# PTS fructose IIA/IIB/IIC component (*Vibrio*): minibinder notes

## The target and its site

The target is the fructose-specific IIA/IIB/IIC component of the phosphotransferase system from *Vibrio*; the chain modelled here may be only one domain of it. This system phosphorylates sugars as it brings them into the bacterial cell. Structures and outcomes on this page are all computed; nothing has been measured in an assay.

Target sequence: MDITDFIDLDTICLDLKATSKQAVFEELVDMLDSTGKLANRTLFLDALWQREYIGNTGFEDGIAIPHAKSNTVIKPCVVIGISQHGIDYGSETGECSDVFIMLASPDNNDEHHIEVLAQVSTN

The binder is a 65-residue minibinder made of helices.

Starting binder: MSYEEKREYYRRAAEEAVDRLLDAESEEEGLEALMRMLINLIRAKKHGNAYEFLEFFMEEMEERR

Modelled complex:
């Protein structure tokens, strides 16, 4: 498989305008929605927050991986955002987050694969 | 581990993940390999400037258009 199977230049932003965690989520989801890969922006954003409330998705080295499974996602995809200033993400590391890799996946039989992907990828 | 050893570890892990992405036979395998590649490359560059990594990555994607 190739990188372009999952990621598009239109879903990469090197200078996010967001100054809060909520604004980051909305900016990332808006980028994904603009590519036609979401059947319903609002439902996906809700799924993203529901997952985040289970446990903060901030990791070491200023990396955050907000992620969700939703039947509104047409195909697996990745959105990348960079904050020039860093965002208070509330991560357990205590660091601000400045690199955001959002993972969106269609709902499927393996309900925890996306979570394993995020955790394994940070190890 | 020293910073240099961590950087080399992450670089090699990213290279291995590229090979897995090319060999992937399912979307799940491909996505896992991509995520490992991205995170390891970012960590390898974090001791410098993560922004430089993504600029390089963006240039590579432009050349593939």
């Amino acid at each position: 498989m190739d990188i372009t199977d999952f990621i598009d230049l239109d879903t990469i932003c090197l200078d996010l305008k967001a100054t809060s965690k909520q604004a980051v989520f909305e900016e990332l989801v808006d980028m994904l929605d603009s590519t036609g890969k979401l059947a319903n922006r609002t439902l996906f954003l809700d799924a993203l927050w529901q997952r985040e409330y289970i446990g903060n998705t901030g990791f070491e080295d200023g990396i955050a991986i907000p992620h969700a499974k939703s039947n509104t996602v047409i195909k697996p995809c990745v959105v990348i955002g960079i904050s020039q200033h860093g965002i208070d993400y509330g991560s357990e590391t205590g660091e601000c987050s400045d690199v955001f890799i959002m993972l969106a996946s269609p709902d499927n039989n393996d309900e925890h694969h996306i979570e394993v992907l995020a955790q394994v990828s940070t190890n | 581990m020293s910073y240099e050893e961590k950087r080399e570890y992450y670089r090699r892990a990213a290279e291995e993940a590229v090979d897995r992405l090319l060999d992937a036979e399912s979307e799940e395998e491909g996505l896992e390999a991509l995520m490992r590649m991205l995170i390891n490359l970012i960590r390898a560059k974090k001791h410098g400037n993560a922004y430089e990594f993504l600029e390089f990555f963006m240039e590579e994607m432009e050349e593939r258009r």

The target's site is mostly greasy. Ile3, Phe6, Leu117 and Val120 sit on helices, Val78, Ile80, Ile82 and Ile101 on strands, and Ile7, Leu9, Ile12 and Leu14 on loops. Two acids, Asp61 and Asp98, lie in loops at one side. In the starting model, binder helix 2 crosses the strands, helix 3 covers the loops, and the end of helix 1 meets the target's Met1.

## The Met1 edge and the helix 3 face

The first mutant carries Leu21Lys, Glu28Arg, Glu32Arg and Tyr51Phe. Here the four substitutions together are predicted to lower binding, and the template stays. In the template, Leu21 at the end of helix 1 touches the target's Met1, Asp2 and Ile3, while on helix 2 Glu28 meets His113 and Glu32 meets Leu117. Tyr51 on helix 3 covers Leu14, Ile82 and Gln84. The mutant has no reliable placement, so its new contacts can't be read. A charge at position 21 probably suits Ile3 poorly, but the four effects can't be separated.

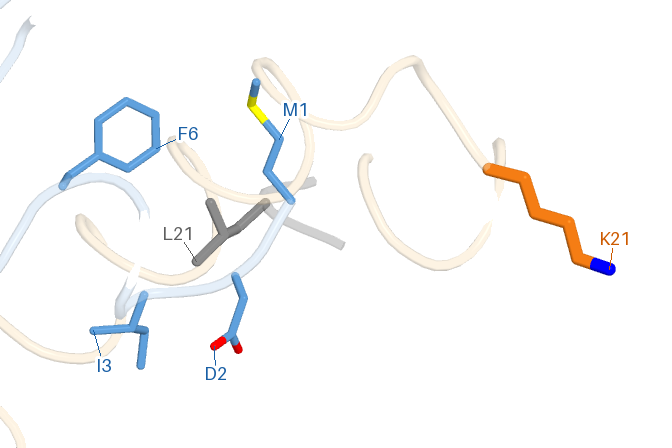
Binder substitution Leu21Lys near the target's Met1, Asp2, Ile3 and Phe6, with the old side chain gray, the new one orange, target residues blue, and the mutant laid onto the earlier pose. The close-ups each come from a single predicted structure, whose polar contacts are dashed; the text follows the consensus of the predictions, so the two can differ.

The next mutant changes only helix 3: Tyr51Arg, Leu54Gly, Met61Leu and Glu63Arg. Predicted binding of the target after these substitutions improves greatly, and all four enter the template. Arg51 keeps only the target's Gln84, and Gly54 nearly loses Leu14 and Ile82. Leu61 exchanges Ile7 and Asp8 for Ile3 while holding Leu9. Residue 63 has no steady target contact before or after. The contacts don't explain so large a gain, and no single substitution can be credited.

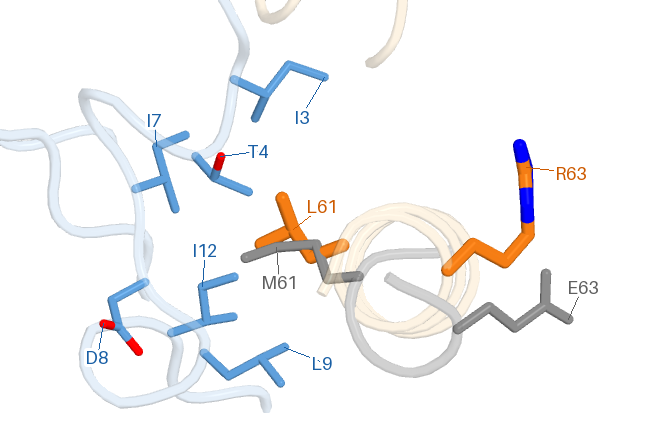
Binder substitutions Met61Leu and Glu63Arg near the target's Ile3, Thr4, Ile7, Asp8, Leu9 and Ile12.

## Helix 2 across the strands

This mutant combines Gly30Met, Met35Phe and Ile39Ala on helix 2 with Phe53Trp on helix 3. When they are introduced, the complex with the target is predicted to be much weaker; the template is kept. There, Met35 covers the target's Ile65 and Ile101, Ile39 covers Ile65 and Val120, Phe53 meets Ile82, and Gly30 only grazes Met1 and Phe6. The mutant's pose is too uncertain to show what replaces these contacts. Alanine at 39 may be too small to fill its greasy spot, though the other three changes could matter as much.

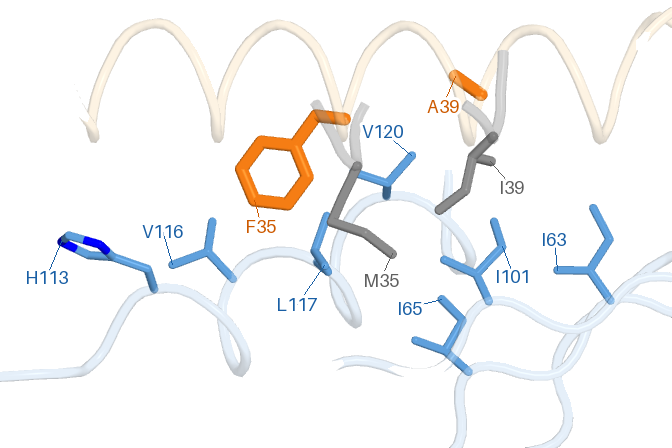
Binder substitutions Met35Phe and Ile39Ala near the target's Ile63, Ile65, Ile101, His113, Val116, Leu117 and Val120.

Met37Ile and Lys46Arg on helix 2 come next, with Ala50Val and Leu61Val on helix 3. In our computational screen, this set is predicted to weaken binding strongly, and none is carried forward. In the template, Lys46 forms a salt bridge with the target's Asp98 and a side-chain hydrogen bond to the backbone of Asp61. Met37 meets Ile3, Ala50 sits by Ile82 and Asp98, and Leu61 covers Ile3 and Leu9. No dependable pose emerges for the mutant. Each swap keeps its residue's general character, so size or shape may be at fault, but which one is unresolved.

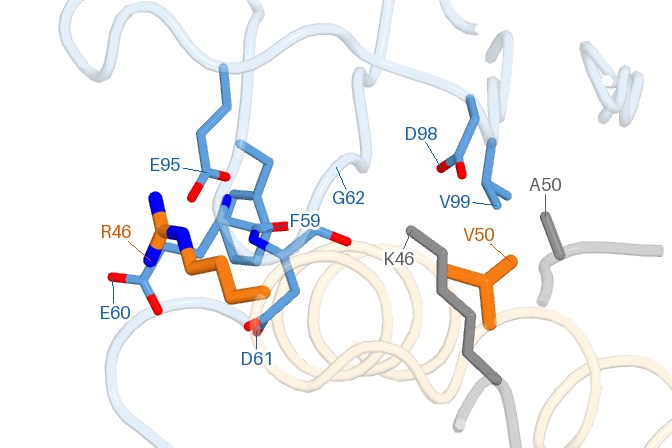
Binder substitutions Lys46Arg and Ala50Val near the target's Phe59, Glu60, Asp61, Gly62, Glu95, Asp98 and Val99, with the mutant laid onto the earlier pose.

Another mutant takes Leu31Trp and Lys46Leu on helix 2, and Ala50Trp and Met58Tyr on helix 3. It is likely, by prediction, to bind the target far less avidly than the template, which stands. Leu31 starts on the target's Phe6 and Leu103, and Met58 on Leu9, Ile12 and Leu14. Leu46 can't form the salt bridge that Lys46 makes with Asp98, a plausible part of the loss. The bulky aromatics may contribute too, but the mutant's placement is unclear.

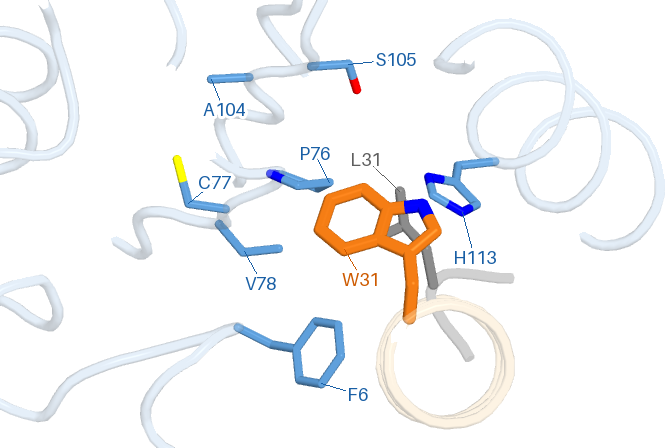
Binder substitution Leu31Trp near the target's Phe6, Pro76, Cys77, Val78, Ala104, Ser105 and His113.

## The two ends of the binder

Leu21Trp is a single substitution at the end of helix 1. Here it is predicted to lower binding by a large margin, so Leu21 remains. That leucine touches the target's Met1, Asp2, Ile3 and Phe6, and its backbone hydrogen-bonds with the backbone of Met1. The model can't place the tryptophan mutant securely. Both side chains are greasy, so the extra bulk is the likelier problem.

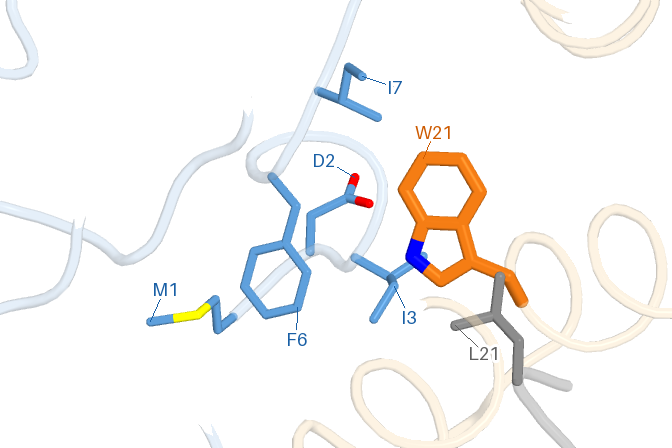
Binder substitution Leu21Trp near the target's Met1, Asp2, Ile3, Phe6 and Ile7.

A further mutant joins Leu22Ala on helix 1, Gly54Tyr and Phe57Leu on helix 3, and Arg65Trp in the closing loop. After these changes, predicted binding of the target deteriorates greatly, and the template is unchanged. Ala22 keeps the backbone hydrogen bond with the target's Met1. Tyr54 gains Ile12 and fuller contact with Leu14 and Ile82, and Trp65 adds Thr4 to Leu9. Leu57, however, keeps Ile80 but loses Ile7 and Ile12, perhaps because it is smaller than phenylalanine. The added contacts evidently don't compensate, though the four effects remain tangled.

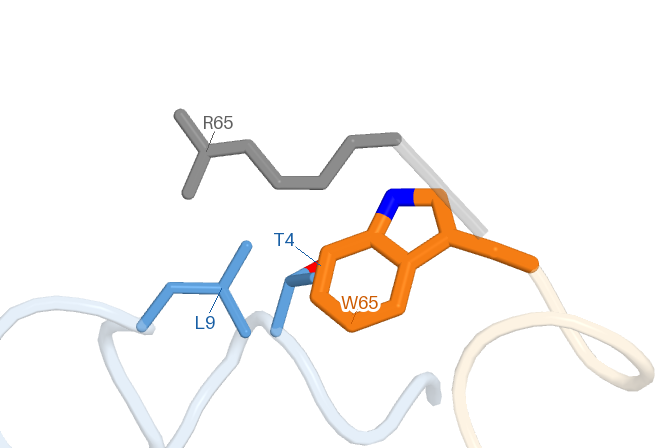
Binder substitution Arg65Trp near the target's Thr4 and Leu9, with the old binder laid onto the new pose.

## The greasy core and the Leu9 loop

The next set is Glu32Leu and Met35Gln on helix 2, with Phe57Ser and Glu62Asp on helix 3. When it is introduced, the complex with the target is predicted to be much weaker, and the template holds. Met35 starts on the target's Ile65 and Ile101, Phe57 on Ile7, Ile12 and Ile80, Glu32 on Gln119, and Glu62 on Leu9. No firm pose is available for the mutant. Polar glutamine and serine are poor matches for those isoleucines, a likely but unisolated cause.

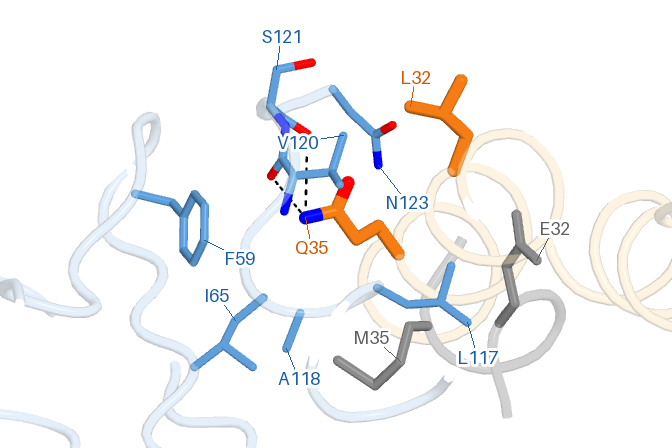
Binder substitutions Met35Gln and Glu32Leu near the target's Phe59, Ile65, Leu117, Ala118, Val120, Ser121 and Asn123.

Met58His, on helix 3, is tested alone. In our computational screen, it is predicted to weaken binding, and methionine stays. Met58 touches the target's Leu9, Ile12 and Leu14; His58 keeps Leu9 and Leu14 but loses Ile12. Histidine is more polar, which probably suits this greasy loop less well.

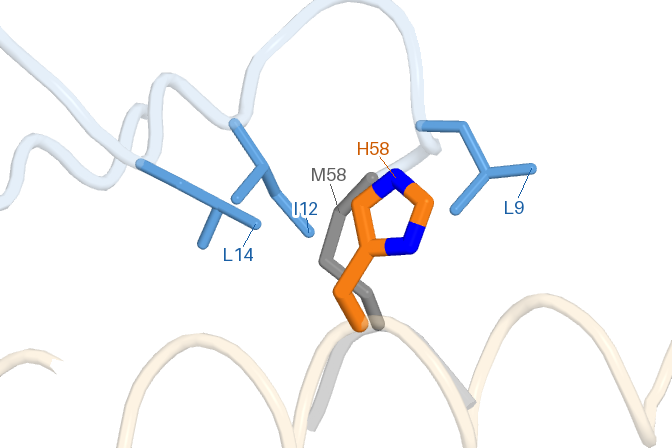
Binder substitution Met58His near the target's Leu9, Ile12 and Leu14.

This mutant pairs Glu28Asn and Leu38Trp on helix 2 with Arg51Trp and Arg64Lys on helix 3. It is likely, by prediction, to bind the target far less avidly than the template, so nothing is adopted. Leu38 lies against the target's Ile7, Ile80 and Ile101. Glu28 meets His112, Arg51 meets Gln84, and Arg64 meets Ile3. The mutant's arrangement is unresolved. Tryptophan may be too large among those isoleucines, but the set doesn't isolate it.

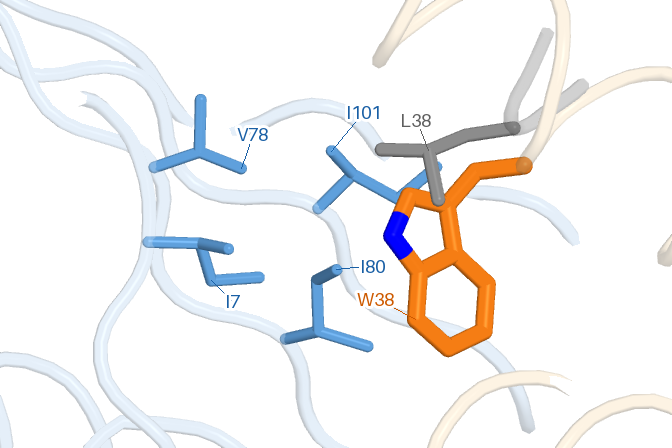
Binder substitution Leu38Trp near the target's Ile7, Val78, Ile80 and Ile101.

## Helix 1 and the acidic side

Tyr9Phe, Leu21Arg and Leu22Met alter helix 1, together with Gly54Asp on helix 3. Here the combination is predicted to lower binding greatly, and the template persists. Leu21 and Leu22 both make backbone hydrogen bonds with the target's Met1, and Leu21 also covers Ile3 and Phe6. Tyr9 and Gly54 make only marginal contact, near Asn123 and near Leu14 and Ile82. No sound pose shows the new contacts. Arginine's charge is a doubtful fit beside Ile3 and Phe6, but it isn't tested alone.

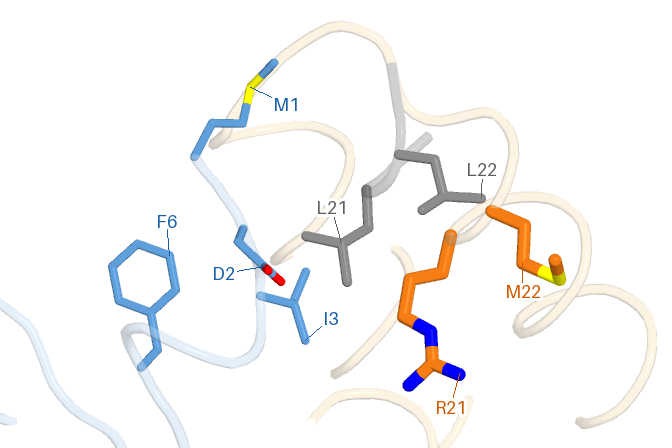
Binder substitutions Leu21Arg and Leu22Met near the target's Met1, Asp2, Ile3 and Phe6.

Arg43Glu is a single substitution on helix 2. Predicted binding of the target after it improves greatly, and Glu43 joins the template. Arg43 forms salt bridges with the target's Glu60 and Asp61; Glu43 gives these up and rests on Val120. The binder shifts as a whole: Leu22 gains Ile3, Leu31 gains Pro76 and Met35 gains His113, while Leu21 loses its backbone hydrogen bond with Met1. Losing an opposite-charge pairing doesn't explain a gain, so the benefit may come from the new placement.

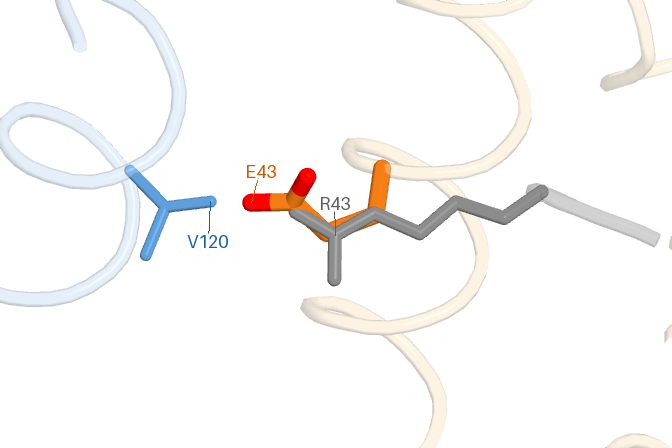
Binder substitution Arg43Glu near the target's Val120, with the old binder laid onto the new pose.

## Leu31 beside Phe6 and Pro76

Leu31Ala trims a side chain in helix 2. When it is introduced, the complex with the target is predicted to be weaker, and leucine is retained. Leu31 covers the target's Phe6 and Pro76, whereas Ala31 only grazes Phe6. Contacts from Met35 to His113 and from Ile42 to Leu117 also go. Alanine is probably too small to cover this greasy patch.

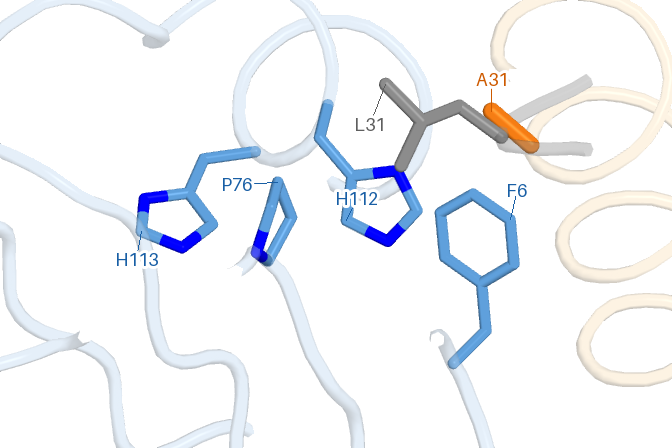
Binder substitution Leu31Ala near the target's Phe6, Pro76, His112 and His113.

Leu31Ile revisits the position with a side chain of leucine's size. In our computational screen, it is predicted to leave binding about unchanged, so the template keeps leucine. Ile31 still covers the target's Phe6 but loses Pro76. A similar greasy bulk apparently serves nearly as well.

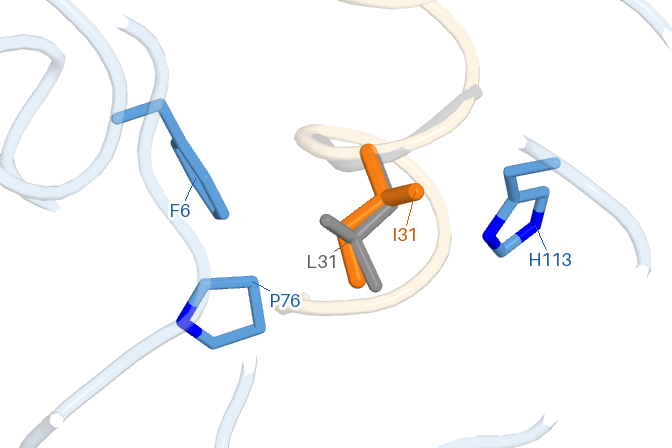
Binder substitution Leu31Ile near the target's Phe6, Pro76 and His113.

## From Ile63 to Leu9

The next mutant holds Leu21Ile on helix 1, Ile42Arg on helix 2, and Arg51Lys and Gly54Leu on helix 3. It is likely, by prediction, to bind the target far less avidly than the template, and all four are dropped. Ile42 sits among the target's Ile63, Ile101, Leu117 and Val120; Arg42 keeps only Ile63 and adds Asn123. Ile21 still meets Ile3, and Leu54 gains Leu14, Ile80 and Ile82. Lys51 loses the side-chain hydrogen bond to the backbone of Leu14. A charge in the greasy cluster around position 42 is a plausible cause, though not an isolated one.

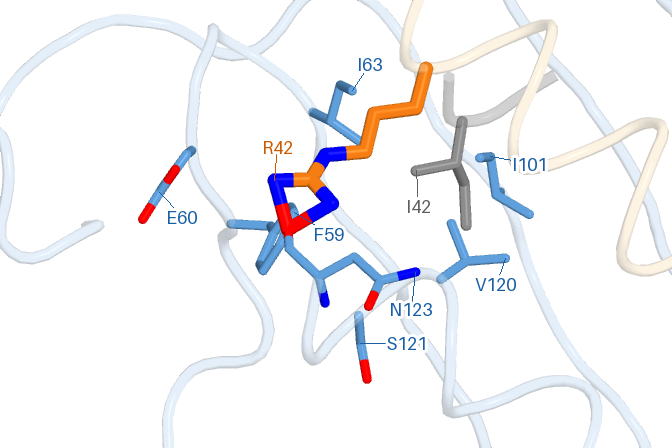
Binder substitution Ile42Arg near the target's Phe59, Glu60, Ile63, Ile101, Val120, Ser121 and Asn123.

Glu62Ile changes one residue on helix 3. Here it is predicted to lower binding, and glutamate stays. Both side chains touch the target's Leu9, so the local contact doesn't explain the drop. Elsewhere, Met35 loses His113, Ile42 loses Leu117, and Lys46 loses its side-chain hydrogen bond to the backbone of Val120.

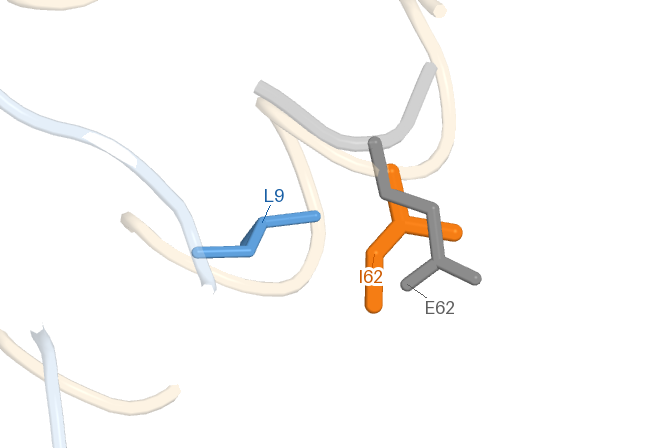
Binder substitution Glu62Ile near the target's Leu9.

## The loop and the start of helix 2

Glu25Lys reverses a charge in the loop between helices 1 and 2. Predicted binding of the target after it remains comparable, and the template keeps glutamate. Neither side chain has a steady contact with the target, which fits the lack of effect.

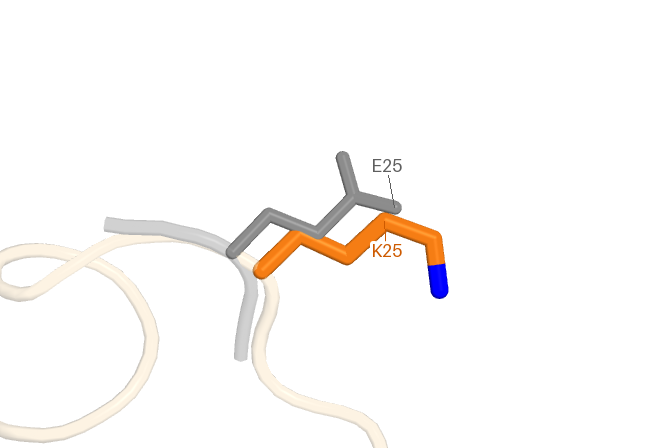
Binder substitution Glu25Lys, with no target residue close enough to be drawn.

Gly30Ile adds a greasy side chain near the start of helix 2. When it is introduced, the complex with the target is predicted to be no different overall, and glycine remains. Ile30 gains the target's Met1, Ile3 and Phe6, but Met35 loses Val116, Leu38 loses Ile80 and Ile42 loses Leu117. The gains and losses may roughly cancel.

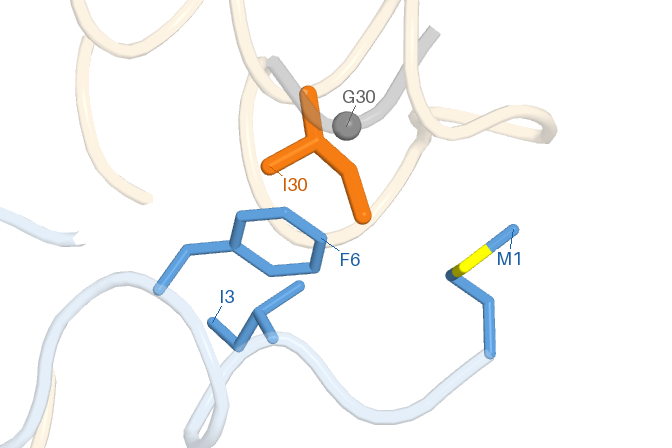
Binder substitution Gly30Ile near the target's Met1, Ile3 and Phe6.

## The overall best design

The best design is the starting binder with Tyr51Arg, Leu54Gly, Met61Leu, Glu63Arg and Arg43Glu. It is predicted to bind far better than the start.

Final binder: MSYEEKREYYRRAAEEAVDRLLDAESEEEGLEALMRMLINLIEAKKHGNAREFGEFFMEELERRR

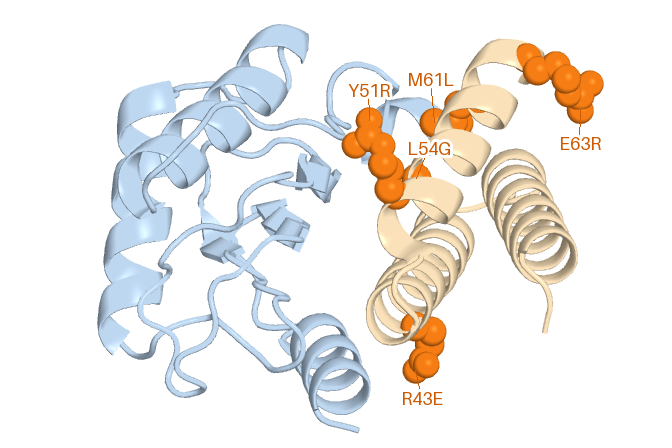
The whole final complex, with the target pale blue, the binder pale orange, and the side chains that differ from the start shown as orange spheres.

## What this target wants from a binder

The predictions favor a greasy helix 2. Leu31, Leu34, Met35, Leu38 and Ile42 cover the target from Phe6 across the strands to Leu117 and Val120. Position 31 is the best tested: leucine and isoleucine do about equally well, and alanine is worse. Polar or charged residues at 35 and 42 appear only in losing sets, so avoiding them is sensible but unproven.

On helix 3, Phe57, Met58 and Leu61 cover the target's Leu9 and its neighbors. Met58 is favored over histidine when tested alone. Glu62 is favored over isoleucine, so more grease is not always better. At the end of helix 1, Leu21 is favored over tryptophan, at least in the placement before Arg43Glu.

Near the target's acids, Lys45 and Lys46 supply positive charge in the final model, with Lys45 pairing with Asp98. Position 43 favors glutamate over arginine, so a salt bridge is no guarantee of a better prediction. The helix 3 changes at 51, 54, 61 and 63 are favored as a group, with their separate shares unknown. Position 25 tolerates a charge reversal, and filling position 30 with isoleucine brings no predicted gain.